Where does this small protein grip its target, and what does it use to hold on? The target is a NADH dehydrogenase from Bacillales, and the sequence shown may be only one of its domains. The binder is a 94-residue bundle of helices.

Target sequence: MAKKKFVYFVSLSSNVPYVLKKALKSAEEENEISIFFDLDGARVLDKRYLKIMERTHNIDLQKMMQQALDKGIKFFGCQMNVLIADGLELVEGAELSGVATFLETAYQADAVLTY

Starting binder sequence: DFLEILEELEEQLEEIEGADDPELPRKLTLFMARLPQLMKKVPNNDDDLFKRFVKQIIEAFKANDDGRNPDNFRKIIRELLRLFREAKREVREQ

Folding the sequences together gives this model.
């Protein structure tokens, strides 16, 4: 069965749980998944943000992110320099990225999905 | 066709060039998110002209802190517009 490559671009943190559910389902079909978090979406890559979300009973987000990493889904944070200046603590397994990595990955992907 | 897509990209980026500084990062970021989707619509995107164009866009970002520094955004926009206009000329000469 032909393996597909999908790139998700997530700019709104409120869309992240939905994107993770879609990505996990697609990874079960043996597709290669990369998720690029940018703008407001990049907040989910901050350990401090996830700690706050856990306290407000959104613990499923942190669990879903770990499930995605365990399945080999790649997490990239874009335009993180503003967040780093505000003291961002990057989640383990995520990578800092820029526009060039996004464009290279997205150009070679079978689809680019934006949220 | 490739020329029509280049014209669309140029028009969208010229609109973003006119944006106020506080709105520029969001607008440029969303433009970059749409860019691969539009470029995948190009017929014959295997040819050398198209491949060179994609590389030039990527290198423009690499040369400007990979688009991580908002202070470089207007420079990046000007470089991208130059690349789009140059690519249009090359496509027309084919």
């Amino acid at each position: 069965m032909a393996k597909k490559k999908f790139v998700y671009f997530v700019s709104l943190s409120s869309n992240v749980p939905y994107v993770l559910k879609k990505a996990l389902k697609s990874a079960e079909e043996e597709n290669e998944i990369s998720i690029f978090f940018d703008l407001d979406g990049a907040r989910v890559l901050d350990k401090r943000y996830l700690k706050i979300m856990e306290r407000t009973h959104n613990i499923d987000l942190q669990k879903m992110m770990q499930q995605a990493l365990d399945k080999g889904i790649k997490f990239f944070g874009c335009q993180m320099n503003v967040l780093i200046a505000d003291g961002l603590e990057l989640v383990e397994g995520a990578e800092l990225s820029g526009v060039a990595t996004f464009l290279e990955t997205a150009y070679q992907a079978d689809a680019v999905l934006t949220y | 066709d490739f020329l029509e897509i280049l014209e669309e990209l140029e028009e969208q980026l010229e609109e973003i060039e006119g944006a106020d500084d506080p709105e520029l990062p969001r607008k440029l970021t969303l433009f970059m998110a749409r860019l691969p989707q539009l470029m995948k619509k190009v017929p014959n995107n295997d040819d050398d002209l198209f491949k060179r164009f994609v590389k030039q866009i990527i290198e423009a970002f690499k040369a400007n802190d990979d688009g991580r520094n908002p202070d470089n955004f207007r420079k990046i926009i000007r470089e991208l517009l130059r690349l789009f206009r140059e690519a249009k000329r090359e496509v027309r000469e084919q």

In the starting design, the binder's helices 2 and 3 do most of the work. Helix 2 runs from T29, which touches the target's D38 and L39, to K40, near the target's A106, Y107 and A109. Helix 3 lays I58, F61 and K62 against target residues V99, A100, L103 and E104. The loop after it adds D66, whose side chain hydrogen-bonds to the backbone of target G98 and A100. Structures and binding changes alike are computed by a model that judges predicted interfaces; nothing here is measured. At each step, mutations are made together in the best design so far, the parent sequence.

Problem: What follows from N to W at position 45, I to T at position 57 and K to I at position 62? In the parent sequence, N45 makes a backbone hydrogen bond to target Y107, I57 only grazes target L103, and K62 packs on target A100 and forms a salt bridge with target E104.

Solution: The triple mutant is predicted to bind much more weakly, and the parent sequence stays. The model finds no pose it can trust, so there are no new contacts to read. One likely factor is that isoleucine has no charge to pair with E104, though the three mutations cannot be separated.

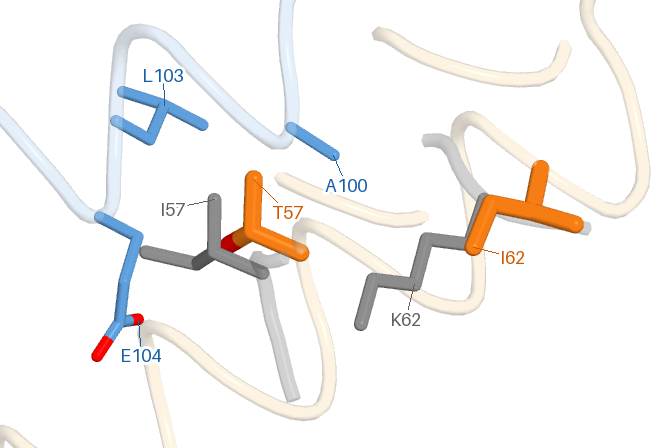
Binder mutations K to I at position 62 and I to T at position 57, near target A100, L103 and E104; old side chains are gray, new ones orange and target residues blue. These views use one predicted model apiece and draw its polar contacts as dashes; the description keeps to bonds found in a majority of the models.

Problem: Can tyrosine serve at two polar positions? This step changes K to Y at position 40 and D to Y at position 66. K40's side chain hydrogen-bonds to the backbone of target A106, Y107 and A109, while D66 bonds to the backbone of G98 and A100.

Solution: It is a poorer predicted binder, so neither mutation is kept. Y40 still bonds to the backbone of A106 and A109 and now packs on target A111 and V112. Y66 rests on target M80 and V99 instead, and the aspartate's hydrogen bonds are gone, which may be the cost.

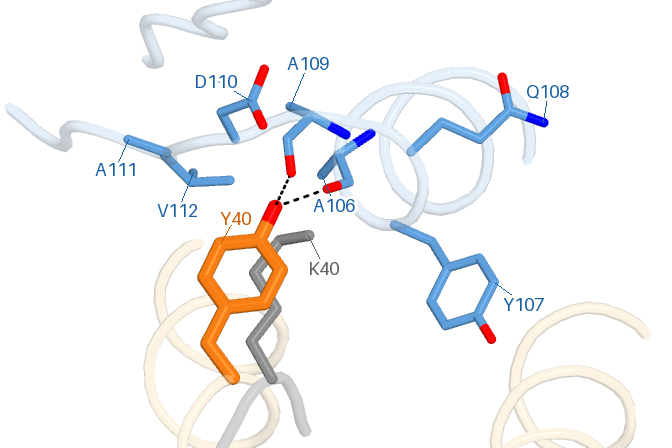
Binder mutation K to Y at position 40, with target A106, Y107, Q108, A109, D110, A111 and V112.

Problem: What if the changes are milder: L to M at position 35, K to R at position 40 and R to Q at position 68? L35 scarcely meets target L103, K40 holds the backbone near Y107, and R68 makes a backbone hydrogen bond to target N81.

Solution: Predicted binding is essentially unchanged, and the parent sequence is retained. M35 now packs on L103, R40 bonds to the backbone of A106, A109 and D110, and Q68 keeps its backbone bond. Arginine preserves lysine's positive charge, which probably helps to explain the small effect.

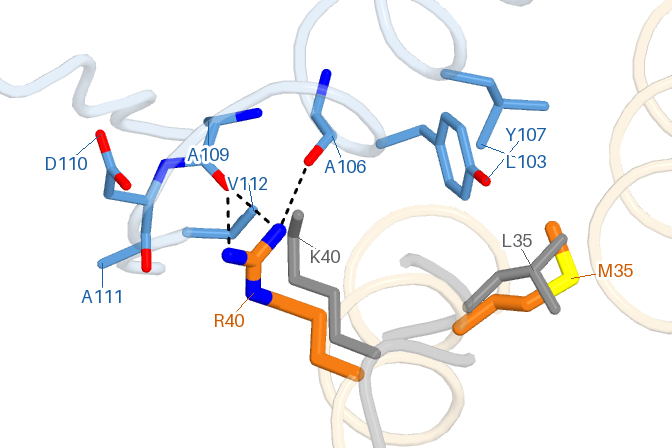
Binder mutations K to R at position 40 and L to M at position 35, with target L103, A106, Y107, A109, D110, A111 and V112.

Problem: How does the start of helix 2 respond to R to Q at position 26 and T to L at position 29, with F to Y at position 73 on helix 4? T29 packs on target D38 and L39 and hydrogen-bonds to Q79; R26 and F73 lie at the fringe, near L39 and Q79.

Solution: The combination is computed to be unfavorable and is dropped. L29 keeps only L39, Y73 loses its slight contact, and Q37 loses a hydrogen bond to target T114. Leucine cannot replace threonine's hydrogen bond and here touches less of the target, a plausible reason for the loss.

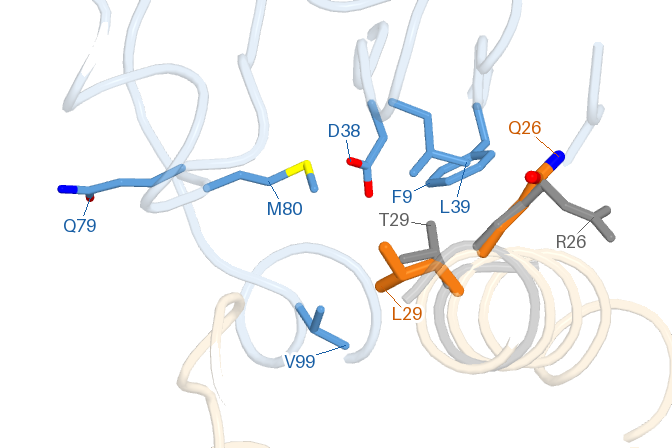
Binder mutations T to L at position 29 and R to Q at position 26, with target F9, D38, L39, Q79, M80 and V99.

Problem: Does the end of helix 3 need its charges? The mutations are K to F at position 62, D to A at position 66 and P to A at position 70. K62 pairs with target E104, D66 bonds to the backbone around V99, and P70 touches nothing on the target.

Solution: Predicted binding is far weaker, and the parent sequence remains. None of the three new residues holds a steady contact, and the whole pose shifts. R26 gains a hydrogen bond to target S11, but that does not make up the difference. Losing two charged side chains that held the target is the likeliest cause.

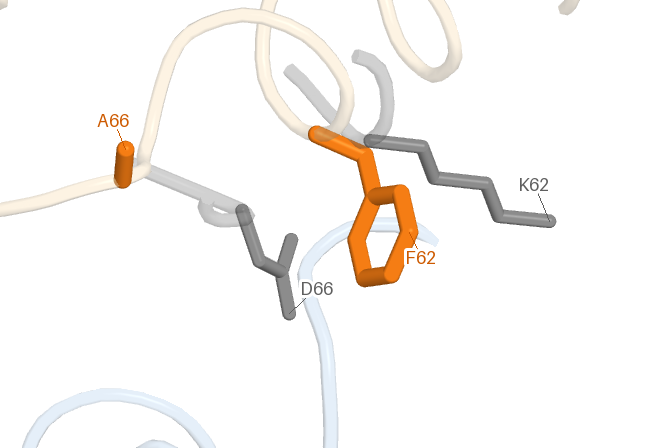
Binder mutations K to F at position 62 and D to A at position 66, with the old binder laid onto the new pose and no target residue close enough to be drawn.

Problem: What is F61's ring worth? Here F becomes N at position 61, alongside G to L at position 67 and P to N at position 70. F61 packs on target V99 and L103; G67 lightly meets Q79 and V99, and P70 has no contact.

Solution: This variant is predicted to bind much more weakly and goes no further. N61 only brushes V99, L67 makes no steady contact, and Q37 loses its bond to T114. Asparagine is probably too small and polar for this greasy patch, although L67 may share the blame.

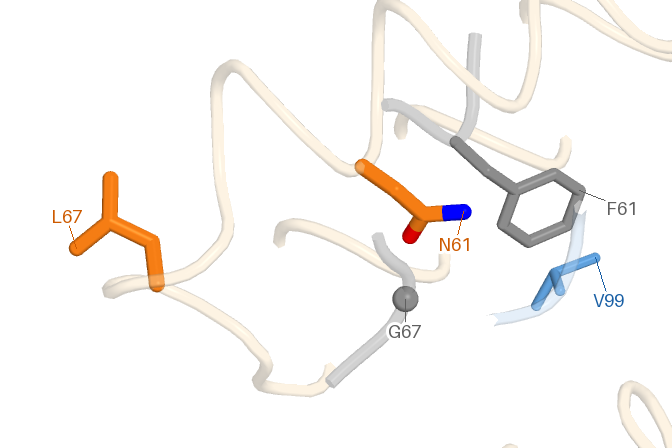
Binder mutations F to N at position 61 and G to L at position 67, beside target V99, with the old binder laid onto the new pose.

Problem: Can bulk be moved from one helix to the other? The step pairs A to F at position 33 with F to V at position 50. A33 packs on target F9, and F50 packs on target Y107.

Solution: The answer is a poorer predicted binder, and both mutations are discarded. F33 reaches more of the target, touching F9, D38 and F102, yet V50 hardly meets Y107. Valine is smaller and has no aromatic ring, which may outweigh the extra contact at position 33.

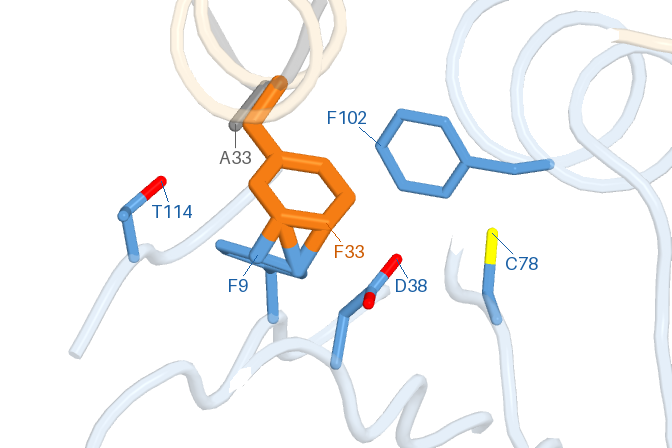
Binder mutation A to F at position 33, with target F9, D38, C78, F102 and T114.

Problem: What do K to S at position 40 and I to Y at position 58 do? K40 packs on target Y107 and bonds to nearby backbone, while I58 nestles against target A100, L103 and E104.

Solution: Binding is predicted to be much weaker, so the parent sequence stands. The model cannot place the new side chains with confidence. Serine is short and offers neither lysine's charge nor a greasy surface; that may matter, but Y58 is an equal suspect.

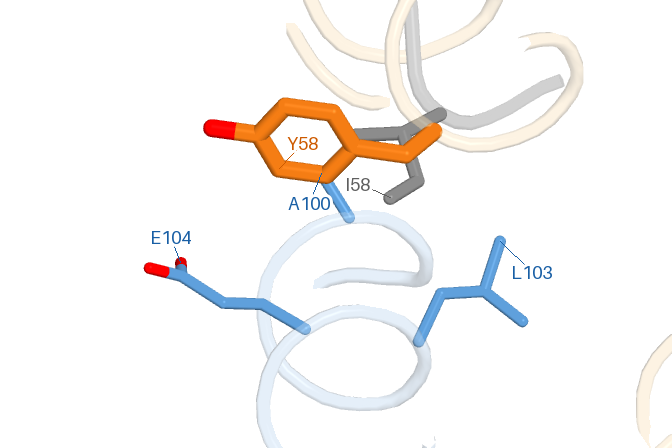
Binder mutation I to Y at position 58, with target A100, L103 and E104.

Problem: How much rests on the middle of helix 2? The mutations are L to R at position 30, Q to G at position 37 and I to M at position 58. L30 packs on target L39, Q37 packs on V112 and hydrogen-bonds to its backbone and to T114, and I58 covers A100, L103 and E104.

Solution: The set is computed to be unfavorable and is not adopted. R30 and G37 have no steady contact, and M58 keeps L103 and E104 but not A100. Elsewhere, V54 leaves Y107 and K62 loses its salt bridge. Glycine has no side chain with which to do glutamine's job, a probable part of the loss.

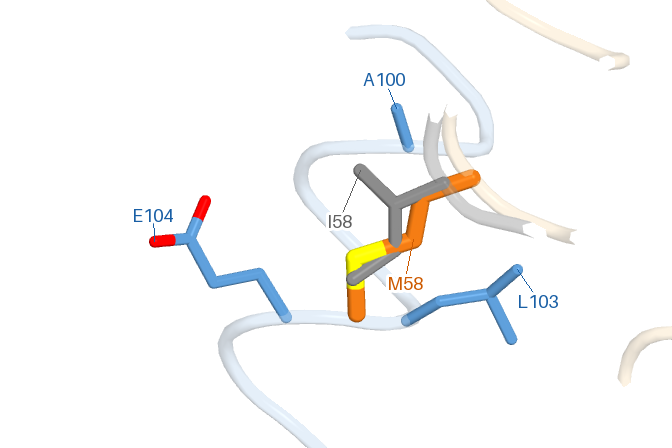
Binder mutation I to M at position 58, with target A100, L103 and E104.

Problem: What of P to Y at position 36, Q to I at position 37 and D to N at position 66? P36 packs on target F102, L103 and A106, Q37 holds V112 and T114, and D66 bonds to the backbone of G98 and A100.

Solution: It is a much poorer predicted binder, and the parent sequence is unchanged. No reliable pose emerges. Tyrosine is far bulkier than proline and may crowd the helix against the target, but the trio cannot be untangled.

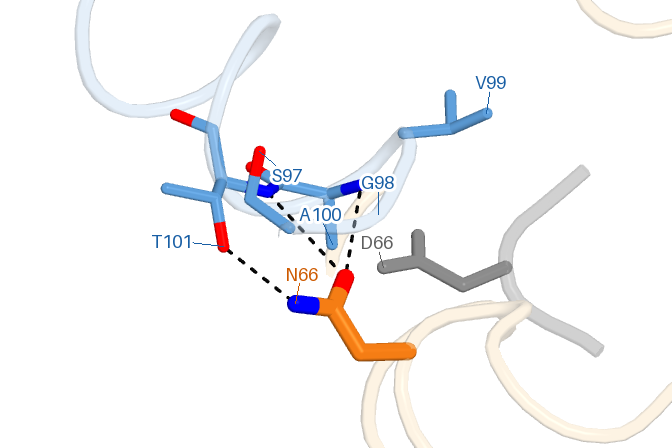
Binder mutation D to N at position 66, with target S97, G98, V99, A100 and T101.

Problem: Will other greasy side chains do on helix 3? I becomes L at position 58 and F becomes W at position 61, with R to Q at position 68. I58 packs on target A100, L103 and E104, F61 on V99 and L103, and R68 makes a backbone bond to N81.

Solution: Predicted binding drops sharply, and none of the three is kept. L58 retains only A100, W61 trades L103 for M80, and Q68 loses its contact. Tryptophan's greater size may keep it from settling where phenylalanine did.

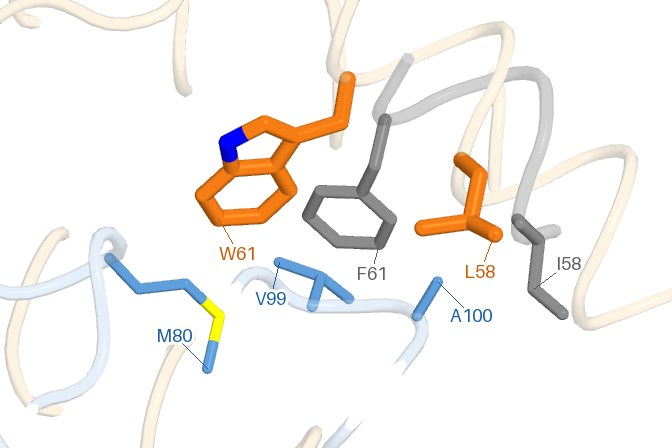
Binder mutations I to L at position 58 and F to W at position 61, with target M80, V99 and A100 and the old binder laid onto the new pose.

Problem: Does helix 3 tolerate polar groups in V to S at position 54 and F to Q at position 61, joined by N to H at position 69? V54 packs on target Y107, F61 on V99 and L103, and N69 just reaches N81.

Solution: This version is predicted to bind more weakly, so the parent sequence is kept. S54 barely meets L103, Q61 holds V99 alone, and H69 has no steady contact. The pose shifts, and Q37 now bonds to the backbone of A106 and A109 rather than V112. Polar side chains probably suit this greasy surface poorly.

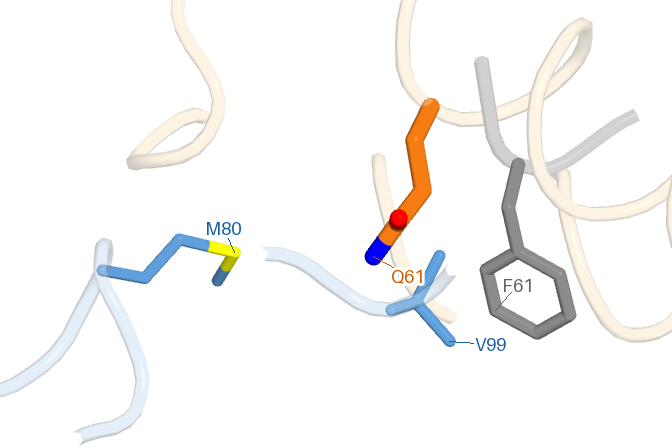
Binder mutation F to Q at position 61, with target M80 and V99 and the old binder laid onto the new pose.

Problem: Might a charge work where the ring sits? The step makes V to Q at position 54 and F to K at position 61. V54 packs on target Y107, and F61 on V99 and L103.

Solution: The pair makes a poorer predicted binder and is set aside. K61 forms a salt bridge with target D38 and still packs on V99, while Q54 moves to L103. The pose shifts, and T29 loses D38. The new charge pair apparently does not repay the lost aromatic packing.

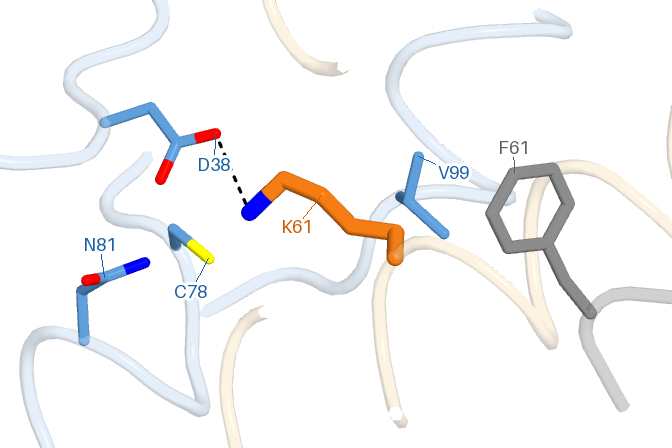
Binder mutation F to K at position 61, with target D38, C78, N81 and V99 and the old binder laid onto the new pose.

Problem: What if helix 2 gives up its lysine? K changes to V at position 40, with L to F at position 28 and I to V at position 57. K40 packs on target Y107 and bonds to three backbone groups; L28 touches nothing, and I57 only grazes L103.

Solution: The triple mutant is predicted to bind more tightly, and all three mutations pass into the parent sequence. V40 keeps Y107 without lysine's hydrogen bonds, and F28 still has no contact. As the pose shifts, T29 and M32 pack on Q79, and A33 moves from F9 to L39. An uncharged side chain may suit the spot beside Y107, but the contacts do not settle which mutation helps.

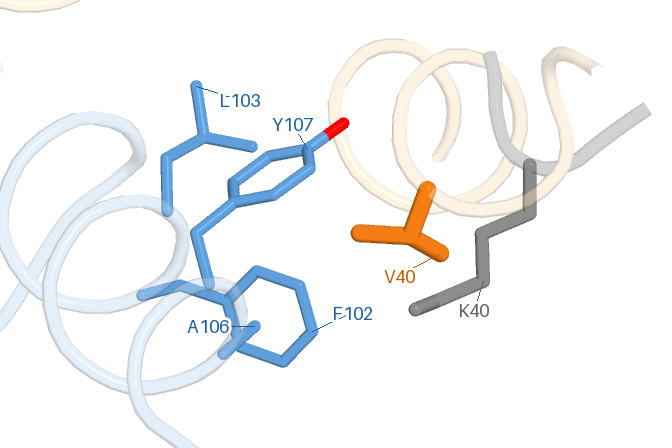
Binder mutation K to V at position 40, with target F102, L103, A106 and Y107 and the old binder laid onto the new pose.

Problem: Can a lysine help from the loop instead? P becomes K at position 43, F becomes T at position 50 and R becomes D at position 68. P43 has no contact, F50 packs on target Y107, and R68 lightly touches N81, L96 and S97.

Solution: Predicted binding is much weaker, and the parent sequence holds. K43 does bond to the backbone of Y107, Q108 and A109, but T50 loses the target altogether, and M39 loses a backbone bond to Y107. Threonine lacks the ring that met Y107, which may be why the new bonds are not enough.

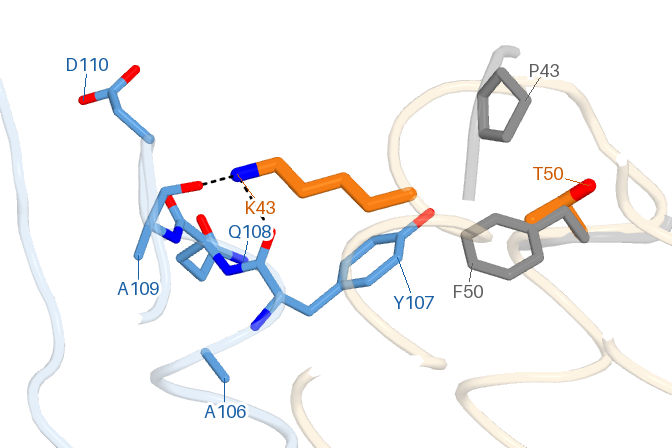
Binder mutations P to K at position 43 and F to T at position 50, with target A106, Y107, Q108, A109 and D110 and the old binder laid onto the new pose.

Problem: How do L to V at position 35, Q to I at position 37 and I to F at position 58 fare together? In the current parent sequence, L35 scarcely touches target V99, Q37 packs on F9, and I58 packs on L103 and E104.

Solution: They are computed to be strongly unfavorable, and none is carried forward. The model gives no dependable pose. Phenylalanine is bulkier than isoleucine and may not fit at position 58, though this set does not isolate it.

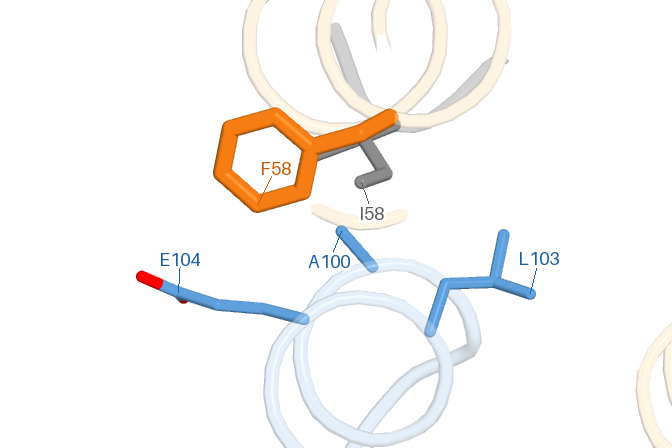
Binder mutation I to F at position 58, with target A100, L103 and E104.

Problem: And if position 58 shrinks? I becomes V there, with Q to Y at position 37 and M to V at position 39. Q37 packs on target F9, I58 on L103 and E104, and M39 on L103, with a backbone bond to Y107.

Solution: The result is a far poorer predicted binder, and the parent sequence is retained. Y37 adds T114 and V58 adds A100, while V39 loses the backbone bond and V40 swaps Y107 for F102. These mixed contacts do not explain so large a drop.

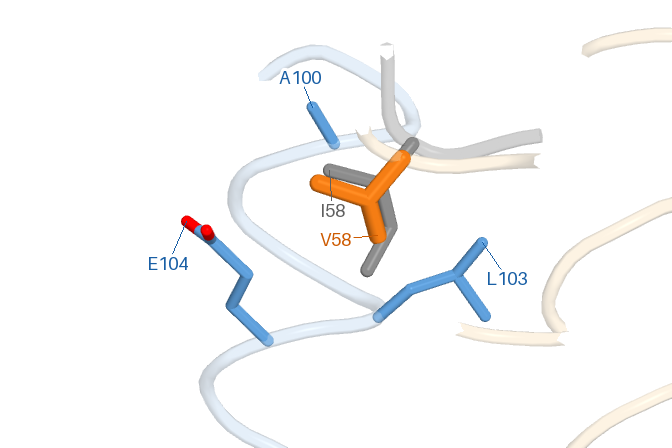
Binder mutation I to V at position 58, with target A100, L103 and E104.

Problem: What happens with T to I at position 29, P to A at position 36 and V to Q at position 54? T29 packs on target Q79, P36 on V99, F102 and L103, and V54 on Y107.

Solution: Predicted binding is stronger, and all three mutations join the parent sequence. I29 spreads over F9, D38, L39 and Q79; A36 keeps only F102, and Q54 stays on Y107. The pose shifts, returning A33 to F9. Isoleucine's larger greasy surface is a likely contributor, though the three arrive together.

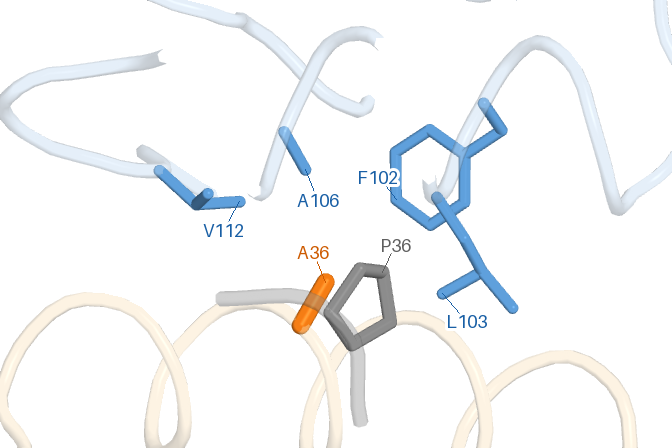
Binder mutation P to A at position 36, with target F102, L103, A106 and V112 and the old binder laid onto the new pose.

Problem: What do M to I at position 32 and I to V at position 58 bring? M32 packs on target V99, and I58 on L103, E104 and Y107.

Solution: The double mutant is predicted to bind more tightly, and both mutations are kept. I32 adds F102, V58 adds A100, and Q54 gains a backbone bond to Y107. Compact, branched side chains may suit this greasy surface, but the gain belongs to the pair.

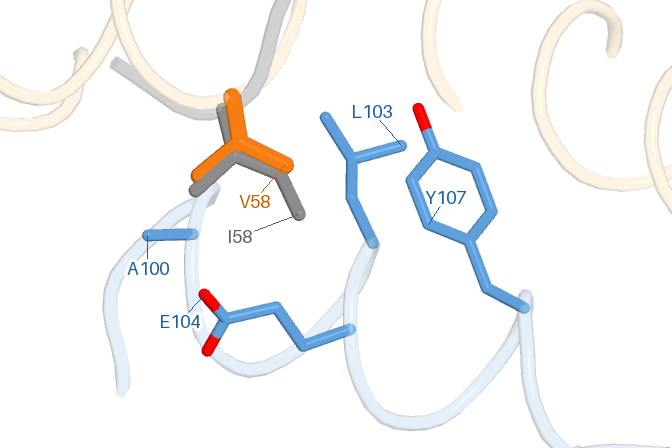
Binder mutation I to V at position 58, with target A100, L103, E104 and Y107.

The last parent sequence is also the best design overall, and it is predicted to bind far more tightly than the start.

Final binder sequence: DFLEILEELEEQLEEIEGADDPELPRKFILFIARLAQLMVKVPNNDDDLFKRFQKQVVEAFKANDDGRNPDNFRKIIRELLRLFREAKREVREQ

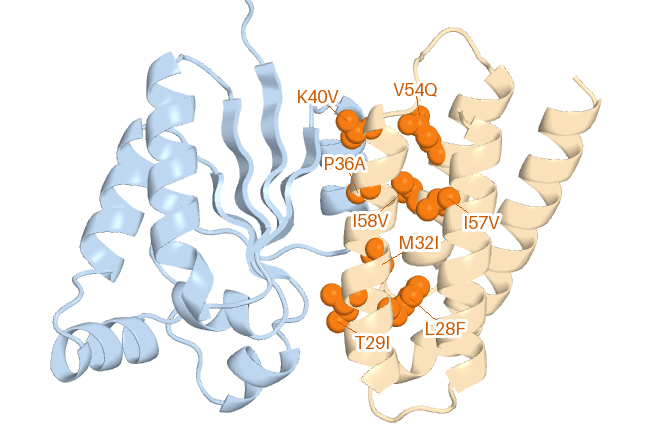
The whole final complex, with the target pale blue, the binder pale orange and the side chains that differ from the start shown as orange spheres.

So what does this target want from a binder? The predictions favor a greasy face on helix 2: I29 and L30 over target L39, I32 on V99 and F102, and small alanines at 33 and 36 near F9 and F102. V40 does well near the end of that helix, where arginine is neutral and the sets with tyrosine or serine lose. Q37 is best left alone, since glycine, isoleucine and tyrosine all appear in losing sets.

On helix 3, the predictions favor an aromatic F61 against V99 and L103; asparagine, glutamine, lysine and tryptophan all come with weaker predicted binding. K62 should keep its charge for E104, and D66 its hydrogen bonds to the backbone near V99. Position 58 wants a compact greasy residue, but valine there loses in one set and wins in another, so its partners matter. Glutamine at position 54 is just as dependent on company.

What should be avoided is bulk at 58, polar groups at 61 and loss of charge at 62 or 66. Because nearly every verdict covers several mutations at once, these are leanings of the model rather than proven rules.